# A nanobody against citrate lyase acyl carrier protein

The target is bacterial citrate lyase acyl carrier protein: MEIVKDAVAGTLESSDALVRIGPSPEPGLHLTLESVVQAQFGEAIEHLARVTLAQLGITQAQIAIDDKGALECVLRARVQAAALRAAGKEPSEWSLPG

The starting nanobody, numbered sequentially along its chain, is: EVQLVESGGGLVQPGGSLRLSCAASGFSSSFYWMSWVRQAPGKGLEWIGRISAGGRLAYNPSLKSLVTISRDNSKNTLYLQMNSLRAEDTATYYCARSEFGFPGTEDIWGQGTTVTVSS

Here is the predicted structure of the unmutated complex.
């Protein structure tokens, strides 16, 4: 699945994450993270985001995540939504992992 | 052809002000940590400050009162405003991109623009 436009999901509210995804002219997933729990959980947050994108078949994108302490399920949902929007998918075309 | 190009350097008198620009091309700077770093003649690199992808700023405490970093996403351009310049601010000023946001993690550097503060 190819990222074709900029898109966003989530908010900057407490316990949420704002996820922005856009096309990358460079190969690979270029991910930047700013998290209120960066020191303790930054690697786990980045890993979850990269795994989520890989499960959607996304191999090239620019991603910026601003995390305000989102639960794992919230973060995954925001990454999924931002990615599907950025790939130009209608909500009716979305599949959720089982 | 990912690149950063600084401009706006030159000769300025003590007490003066100067705004430097850093034009990014080949990528969208709004997805990255962007920073300013300077090097005075014969000295090592001195980190000035950074702006996150989300727009949050951090500055070198010793320079915080003298500098302001901003970014114009519509122009893909980073700025450094400098005020009350002194001879010790004479340096080459670089902008840099990073995915990690810490000094020493920069992966793309500009060529630099030279600022000379002299009477």
């Amino acid at each position: 699945m190819e990222i074709v436009k900029d898109a966003v999901a989530g908010t900057l509210e407490s316990s949420d994450a704002l996820v922005r995804i856009g096309p990358s002219p460079e190969p690979g997933l270029h991910l930047t993270l700013e998290s209120v729990v960066q020191a303790q959980f930054g690697e786990a947050i980045e890993h979850l985001a990269r795994v989520t994108l890989a499960q959607l078949g996304i191999t090239q994108a620019q991603i910026a995540i601003d995390d305000k302490g989102a639960l794992e399920c919230v973060l995954r949902a925001r990454v999924q939504a931002a990615a599907l929007r950025a790939a130009g998918k209608e909500p009716s075309e979305w599949s959720l992992p089982g | 052809e990912v690149q950063l190009v600084e401009s706006g350097g030159g000769l300025v008198q003590p007490g003066g002000s100067l705004r430097l620009s850093c034009a990014a091309s080949g990528f969208s700077s709004s997805f990255y940590w962007m920073s300013w770093v300077r090097q005075a003649p014969g000295k090592g690199l001195e980190w000035i400050g950074r702006i996150s992808a989300g727009g949050r700023l951090a500055y070198n405490p010793s320079l915080k009162s003298l500098v302001t970093i901003s970014r114009d996403n519509s122009k893909n351009t980073l700025y450094l405003q400098m005020n009350s310049l002194r001879a010790e601010d004479t340096a080459t000023y670089y902008c840099a991109r990073s995915e990690f946001g810490f000094p020493g993690t920069e992966d793309i550097w500009g060529q630099g623009t030279t600022v000379t503060v002299s009477s």

All structures and all gains or losses in binding are computed, with none checked by experiment.

## The CDR loops and the target's strands

What does F31T+E99T, in CDR1 and CDR3, do to the starting design?

The mutant ranks far worse, so the start remains the current lead. Binder Phe31 originally rests against target Arg20, Ile21, Gln62 and Ile63, while binder Glu99 hydrogen-bonds to target His30. Threonine may be too short for either job, but the mutant has no reliable modelled pose, and the two effects cannot be separated.

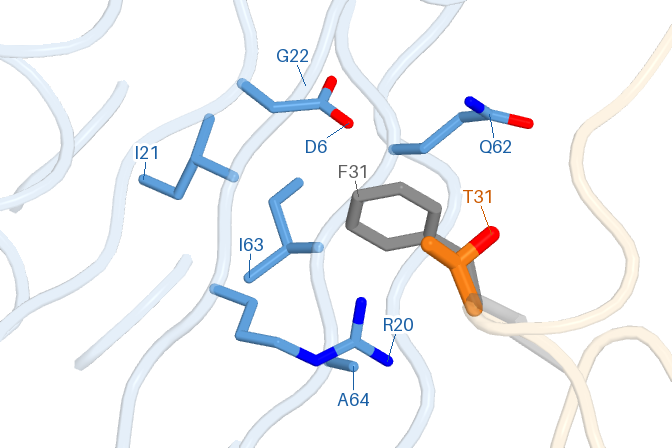
F31T overlaid on the earlier pose near target Arg20, Ile21 and Gln62, with the old side chain gray, the new one orange and target residues blue. The close-ups each come from a single predicted structure, whose polar contacts are dashed; the description keeps to bonds found in a majority of the models.

How does G54S+F102G, in CDR2 and CDR3, compare?

It ranks better and becomes the current lead. Binder Gly54 only grazes target Glu34 and Asp66, whereas Ser54 hydrogen-bonds to that glutamate through both backbone and hydroxyl. Binder position 102 has no lasting contact before or after. The serine is the more visible explanation, though neither mutation is tested alone.

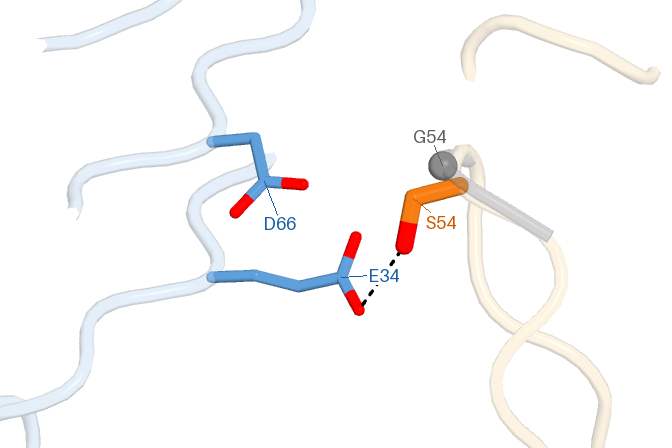
G54S beside target Glu34 and Asp66.

What follows from S98V in CDR3?

This mutation is predicted to be very harmful. Binder Ser98 only brushes target Thr32, yet the valine mutant cannot be placed with confidence. The contacts do not explain this; a branched side chain may disturb the loop's shape.

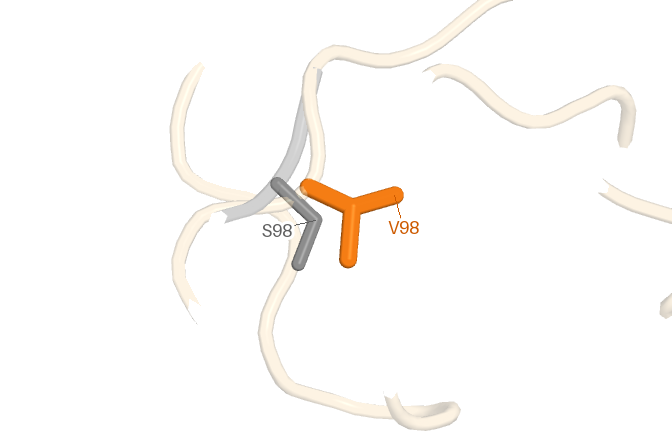
S98V, with no target residue near enough to draw.

How does the CDR1 pair F27D+F31L fare?

By the model, it is much less likely to bind. Binder Phe27 lightly touches target Pro25 and Gln62, and binder Phe31 lies across the target's strands. Replacing both rings leaves no dependable pose, perhaps through lost packing, altered loop support or both.

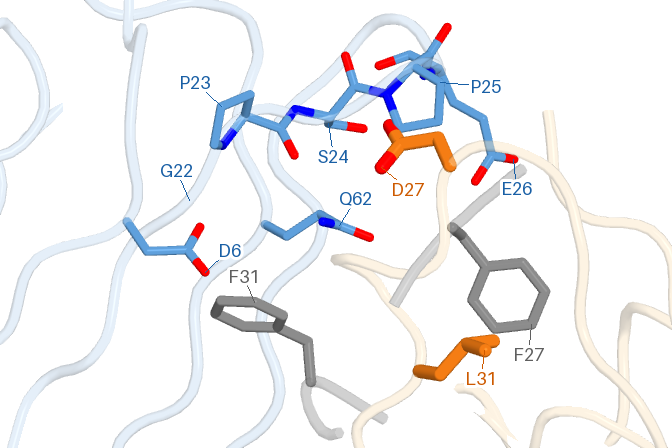
F27D+F31L overlaid on the earlier pose near target Pro25, Glu26 and Gln62.

What happens with A53V+S54K in CDR2?

The pair is computed to be strongly unfavorable. Binder Ala53 sits just within reach of target Arg20, Thr32, Glu34 and Ala64, and lysine removes the Ser54 hydroxyl that bonds to target Glu34. Crowding or the missing hydroxyl could matter, but no trustworthy complex emerges to tell which.

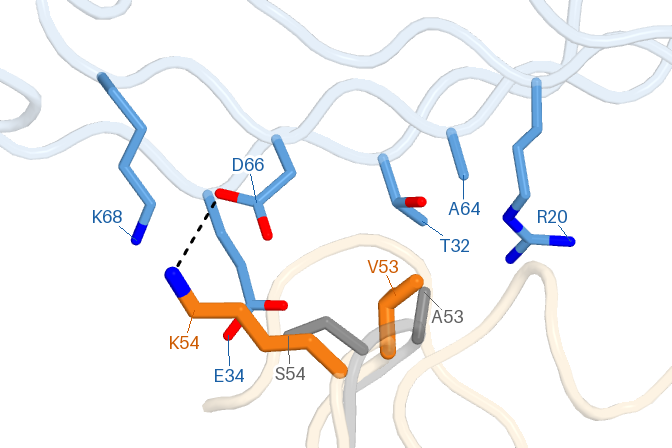
A53V+S54K near target Thr32, Glu34 and Asp66.

## Around target Glu26 and His30

What is the effect of R97S, at the base of CDR3?

The mutant ranks far below the current lead. Binder Arg97 forms a salt bridge with Glu26 in a target loop. Serine has neither the charge nor the reach for this, which may be why the model finds no convincing pose.

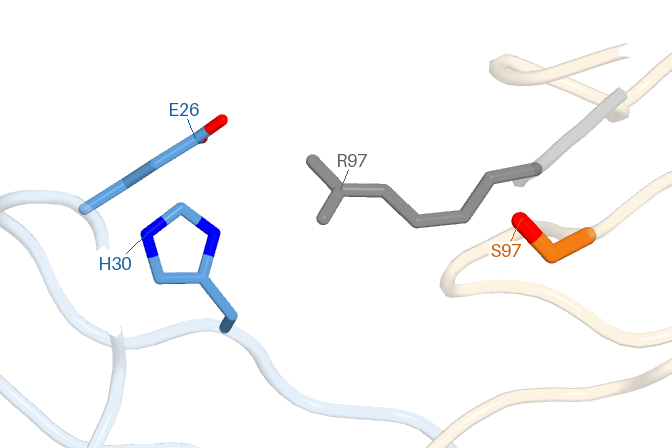
R97S with target Glu26 and His30.

Where does Y32F in CDR1 rank?

It ranks about level and is not carried forward. Binder Tyr32 contacts target His30 and Gln62, hydrogen-bonding to the latter. Phenylalanine keeps only the packing against the histidine, suggesting that the hydroxyl adds little.

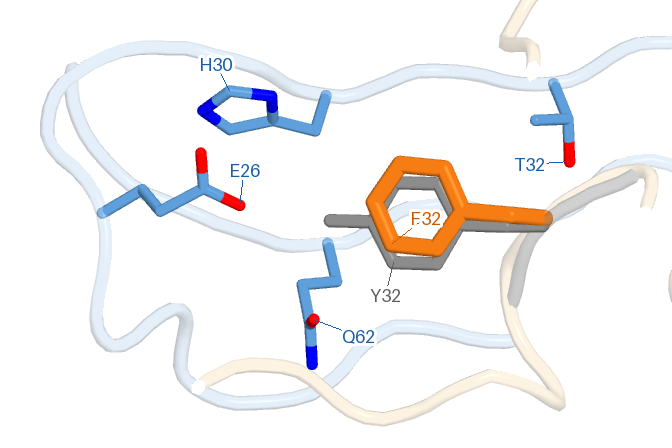
Y32F beside target His30 and Gln62.

What does the model make of E99Y in CDR3?

It predicts a very harmful change. Binder Glu99 lies against target His30 and hydrogen-bonds to it, a natural pairing of carboxylate and imidazole. A bulky, neutral tyrosine may suit this spot less well, although the mutant's pose is too uncertain to show how.

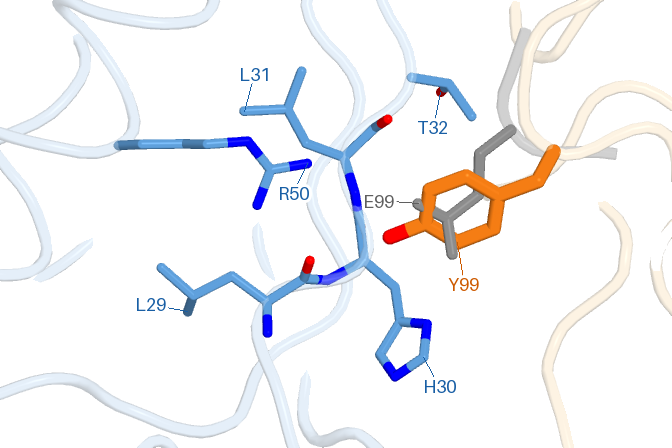
E99Y overlaid on the earlier pose near target His30, Thr32 and Arg50.

How does S98T in CDR3 turn out?

It ranks far worse. The light touch of binder Ser98 on target Thr32 disappears, binder Glu99 stops packing against target His30, and binder Ser54 loses its backbone bond to target Glu34, despite some new CDR2 packing. Threonine and valine both branch close to the backbone, so the loop probably lacks room for that shape.

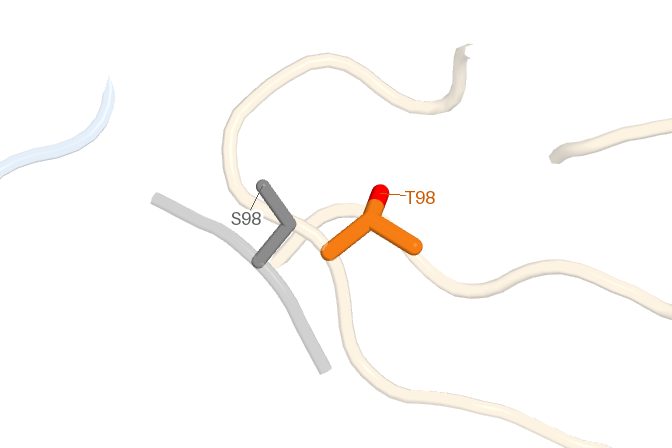
S98T, with no target residue within drawing distance.

## Target Thr32, Glu34 and the surrounding surface

What comes of W33F in CDR1?

The mutation is predicted to be helpful and joins the current lead. Both rings lie against target Thr32 and Glu34, so the contacts offer no clear reason. The smaller phenyl ring may simply fit this strand more comfortably.

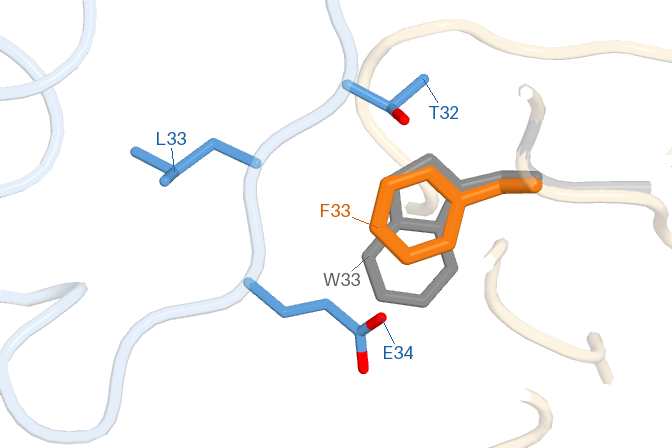
W33F beside target Thr32, Leu33 and Glu34.

How does S29I in CDR1 affect the ranking?

It is predicted to be harmless but no help, and the current lead keeps Ser29. Neither side chain holds a contact with the target. Nearby, the backbone of binder Ser28 bonds to target Gln62 and binder Phe31 reaches target Ala64, without evident benefit.

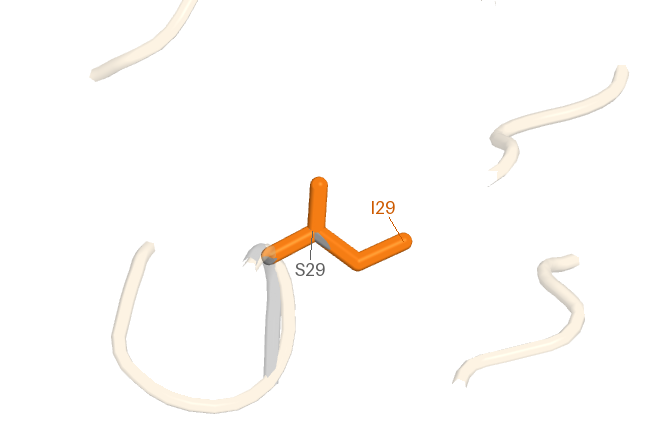
S29I, with no target residue close enough to show.

What results from A53H+E99Y, spanning CDR2 and CDR3?

This mutant ranks worse. Where alanine makes only glancing contact, binder His53 packs against target Thr32, Leu33, Glu34, Ala64 and Ile65, hydrogen-bonding to Thr32 and the Ile65 backbone. Binder Tyr99 retains the glutamate's contacts with target His30. However, hydrogen bonds from binder Ser30 to target Arg20 and from the binder's Ser54 backbone to target Glu34 are lost. Since E99Y alone ranks poorly, the histidine cannot be assigned the blame.

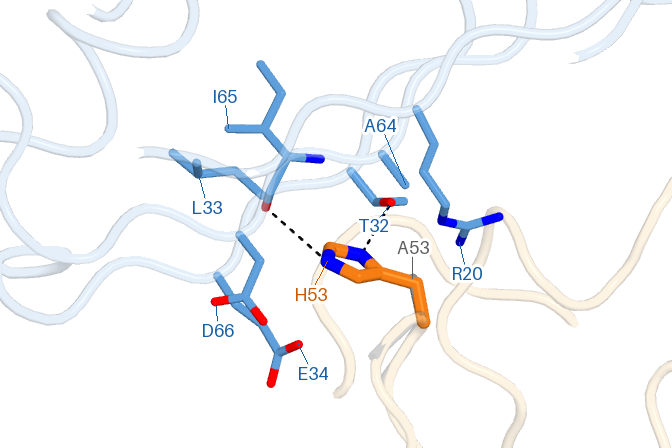
A53H among target Thr32, Glu34, Ala64 and Ile65.

How does R97K in CDR3 compare with the current lead?

It is computed to be highly unfavorable. Lysine keeps the charge but not the salt bridge to target Glu26, and the binder's framework Val2 loses that residue too. Other contacts shift across the interface. Together with R97S, this suggests that arginine's reach and forked guanidinium group matter beyond charge alone.

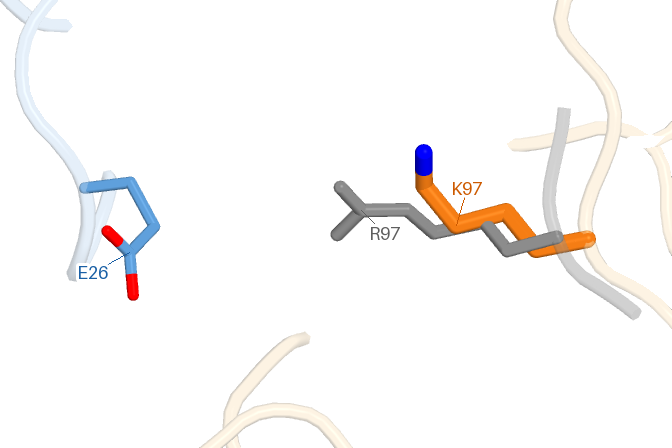
R97K with target Glu26.

What about R56Y+R97T, in CDR2 and CDR3?

The model makes this mutant far less likely to bind. It gives up the salt bridges from binder Arg56 to target Glu34 and Asp66, and from binder Arg97 to target Glu26, and no reliable pose remains. Other replacements of Arg97 are damaging alone, so this says little about position 56.

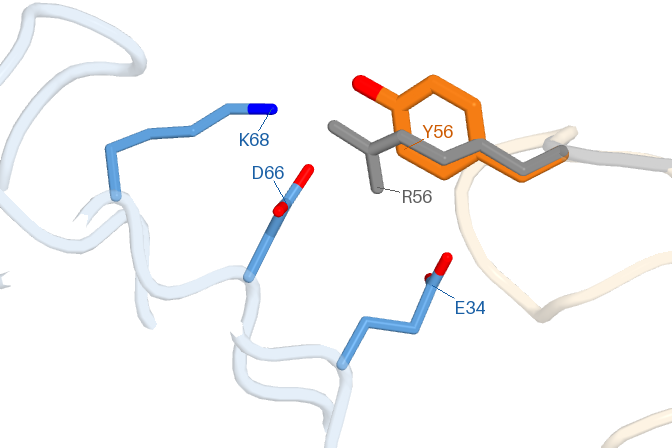
R56Y overlaid on the earlier pose near target Glu34, Asp66 and Lys68.

Where does F31Y+Y32A in CDR1 land?

It ranks much worse. Binder Tyr31 keeps the ring's packing and adds hydrogen bonds to target Asp6 and the backbone of target Ile21 and Gly22. Binder Ala32, however, no longer reaches target His30 or Gln62, and binder Glu99 also lets go of that histidine. Since Y32F is tolerated, losing the ring at 32 is a plausible cause, though not an isolated one.

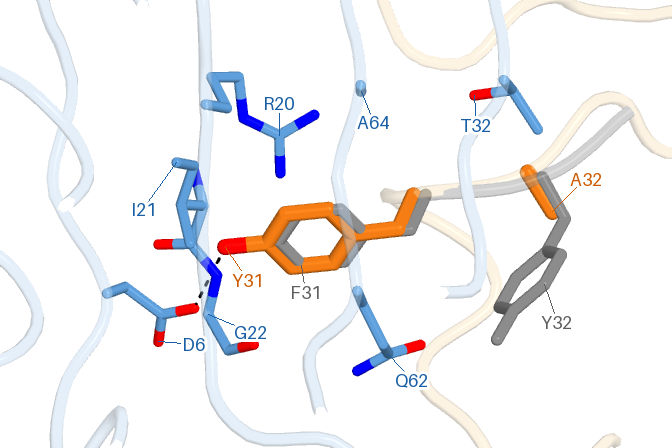
F31Y+Y32A near target Asp6, Ile21, Gly22 and Gln62.

What does F33N+R56Y do across CDR1 and CDR2?

The combination is predicted to be very harmful. Binder Asn33 only skims target Thr32 and Glu34, which the phenyl ring covers. Binder Tyr56 lies against target Glu34 and Asp66 but cannot form arginine's salt bridges, and CDR1 loses hydrogen bonds to target Arg20 and Gln62. Reduced packing and lost charge pairing may both contribute.

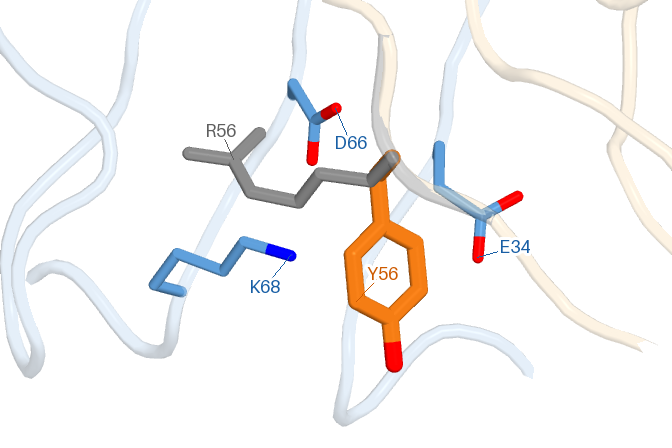
R56Y near target Glu34, Asp66 and Lys68, with the old binder overlaid on the new pose.

## The CDR3 and CDR1 surfaces

How does F100K in CDR3 fare?

It is computed to be favorable, and the mutant becomes the current lead. Binder Phe100 hardly engages Glu46 on a target helix, whereas Lys100 forms a salt bridge with it. A flexible, positive side chain suits this acid, apparently outweighing the lost contact between binder Phe33 and target Glu34.

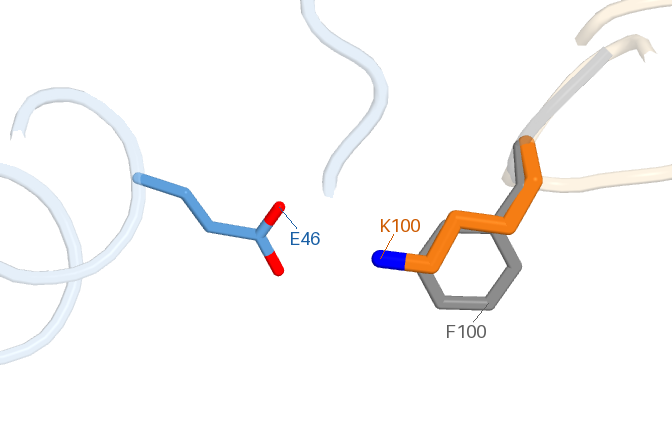
F100K with target Glu46.

What is predicted for F31N in CDR1?

The mutant ranks far worse. In the current lead, Phe31 spans target Arg20, Ile21, Gln62, Ile63 and Ala64, and its backbone bonds to target Thr32. With asparagine, no credible pose is found. This single mutation suggests that a small polar group cannot replace the broad ring.

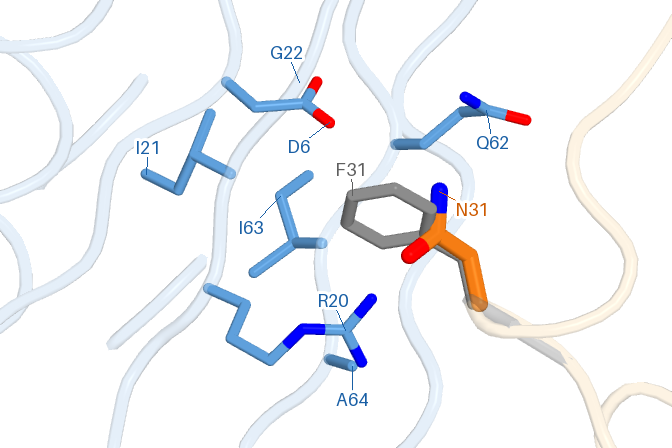
F31N overlaid on the earlier pose near target Arg20, Ile21, Gln62 and Ala64.

What does T105S in CDR3 bring?

It is computed to be roughly neutral and is not kept. Neither threonine nor serine stays in touch with the target, consistent with a methyl group that matters little here.

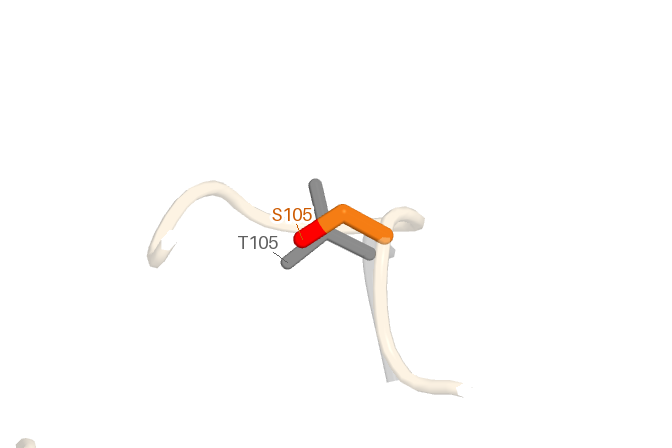
T105S, with no target residue near enough to appear.

## The interface as a whole

The best design overall carries W33F+G54S+F100K+F102G and ranks far better than the start, with a confidently predicted interface.

Its sequence is: EVQLVESGGGLVQPGGSLRLSCAASGFSSSFYFMSWVRQAPGKGLEWIGRISASGRLAYNPSLKSLVTISRDNSKNTLYLQMNSLRAEDTATYYCARSEKGGPGTEDIWGQGTTVTVSS

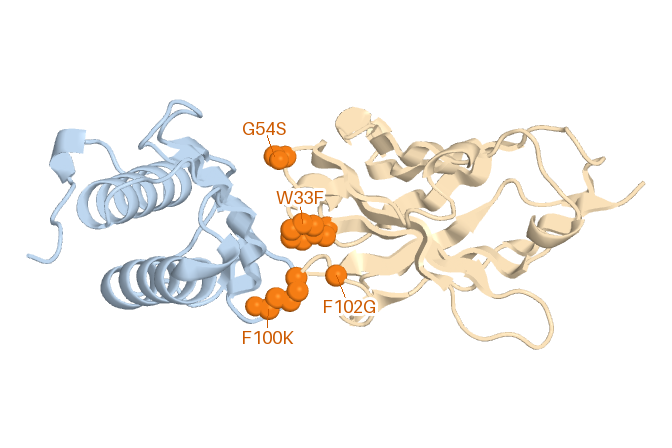
The final complex, with the target pale blue, the binder pale orange and side chains that differ from the start as orange spheres.

The predictions favor a binder that lays aromatic CDR1 side chains across the target's strands. Binder Phe31 covers the patch around target Arg20 and Gln62, tyrosine or phenylalanine at 32 meets target His30, and phenylalanine is preferred to tryptophan at 33, over target Thr32.

Around these rings, the favored design pairs positive charges with the target's acids: binder Arg97 with Glu26, binder Lys100 with Glu46, and binder Arg56 with Glu34 and Asp66, although Arg56 is never changed alone. Binder Glu99 hydrogen-bonds to target His30. Binder Ser54, which arrives together with Gly102, offers a small hydrogen-bond donor to target Glu34.

The predictions argue against a small polar residue at binder position 31, lysine or serine at 97, valine or threonine at 98, and tyrosine at 99. Removing the rings at 32 or 33 also looks risky, though that evidence comes from double mutants. Added contacts do not ensure a better rank when existing ones are lost in exchange.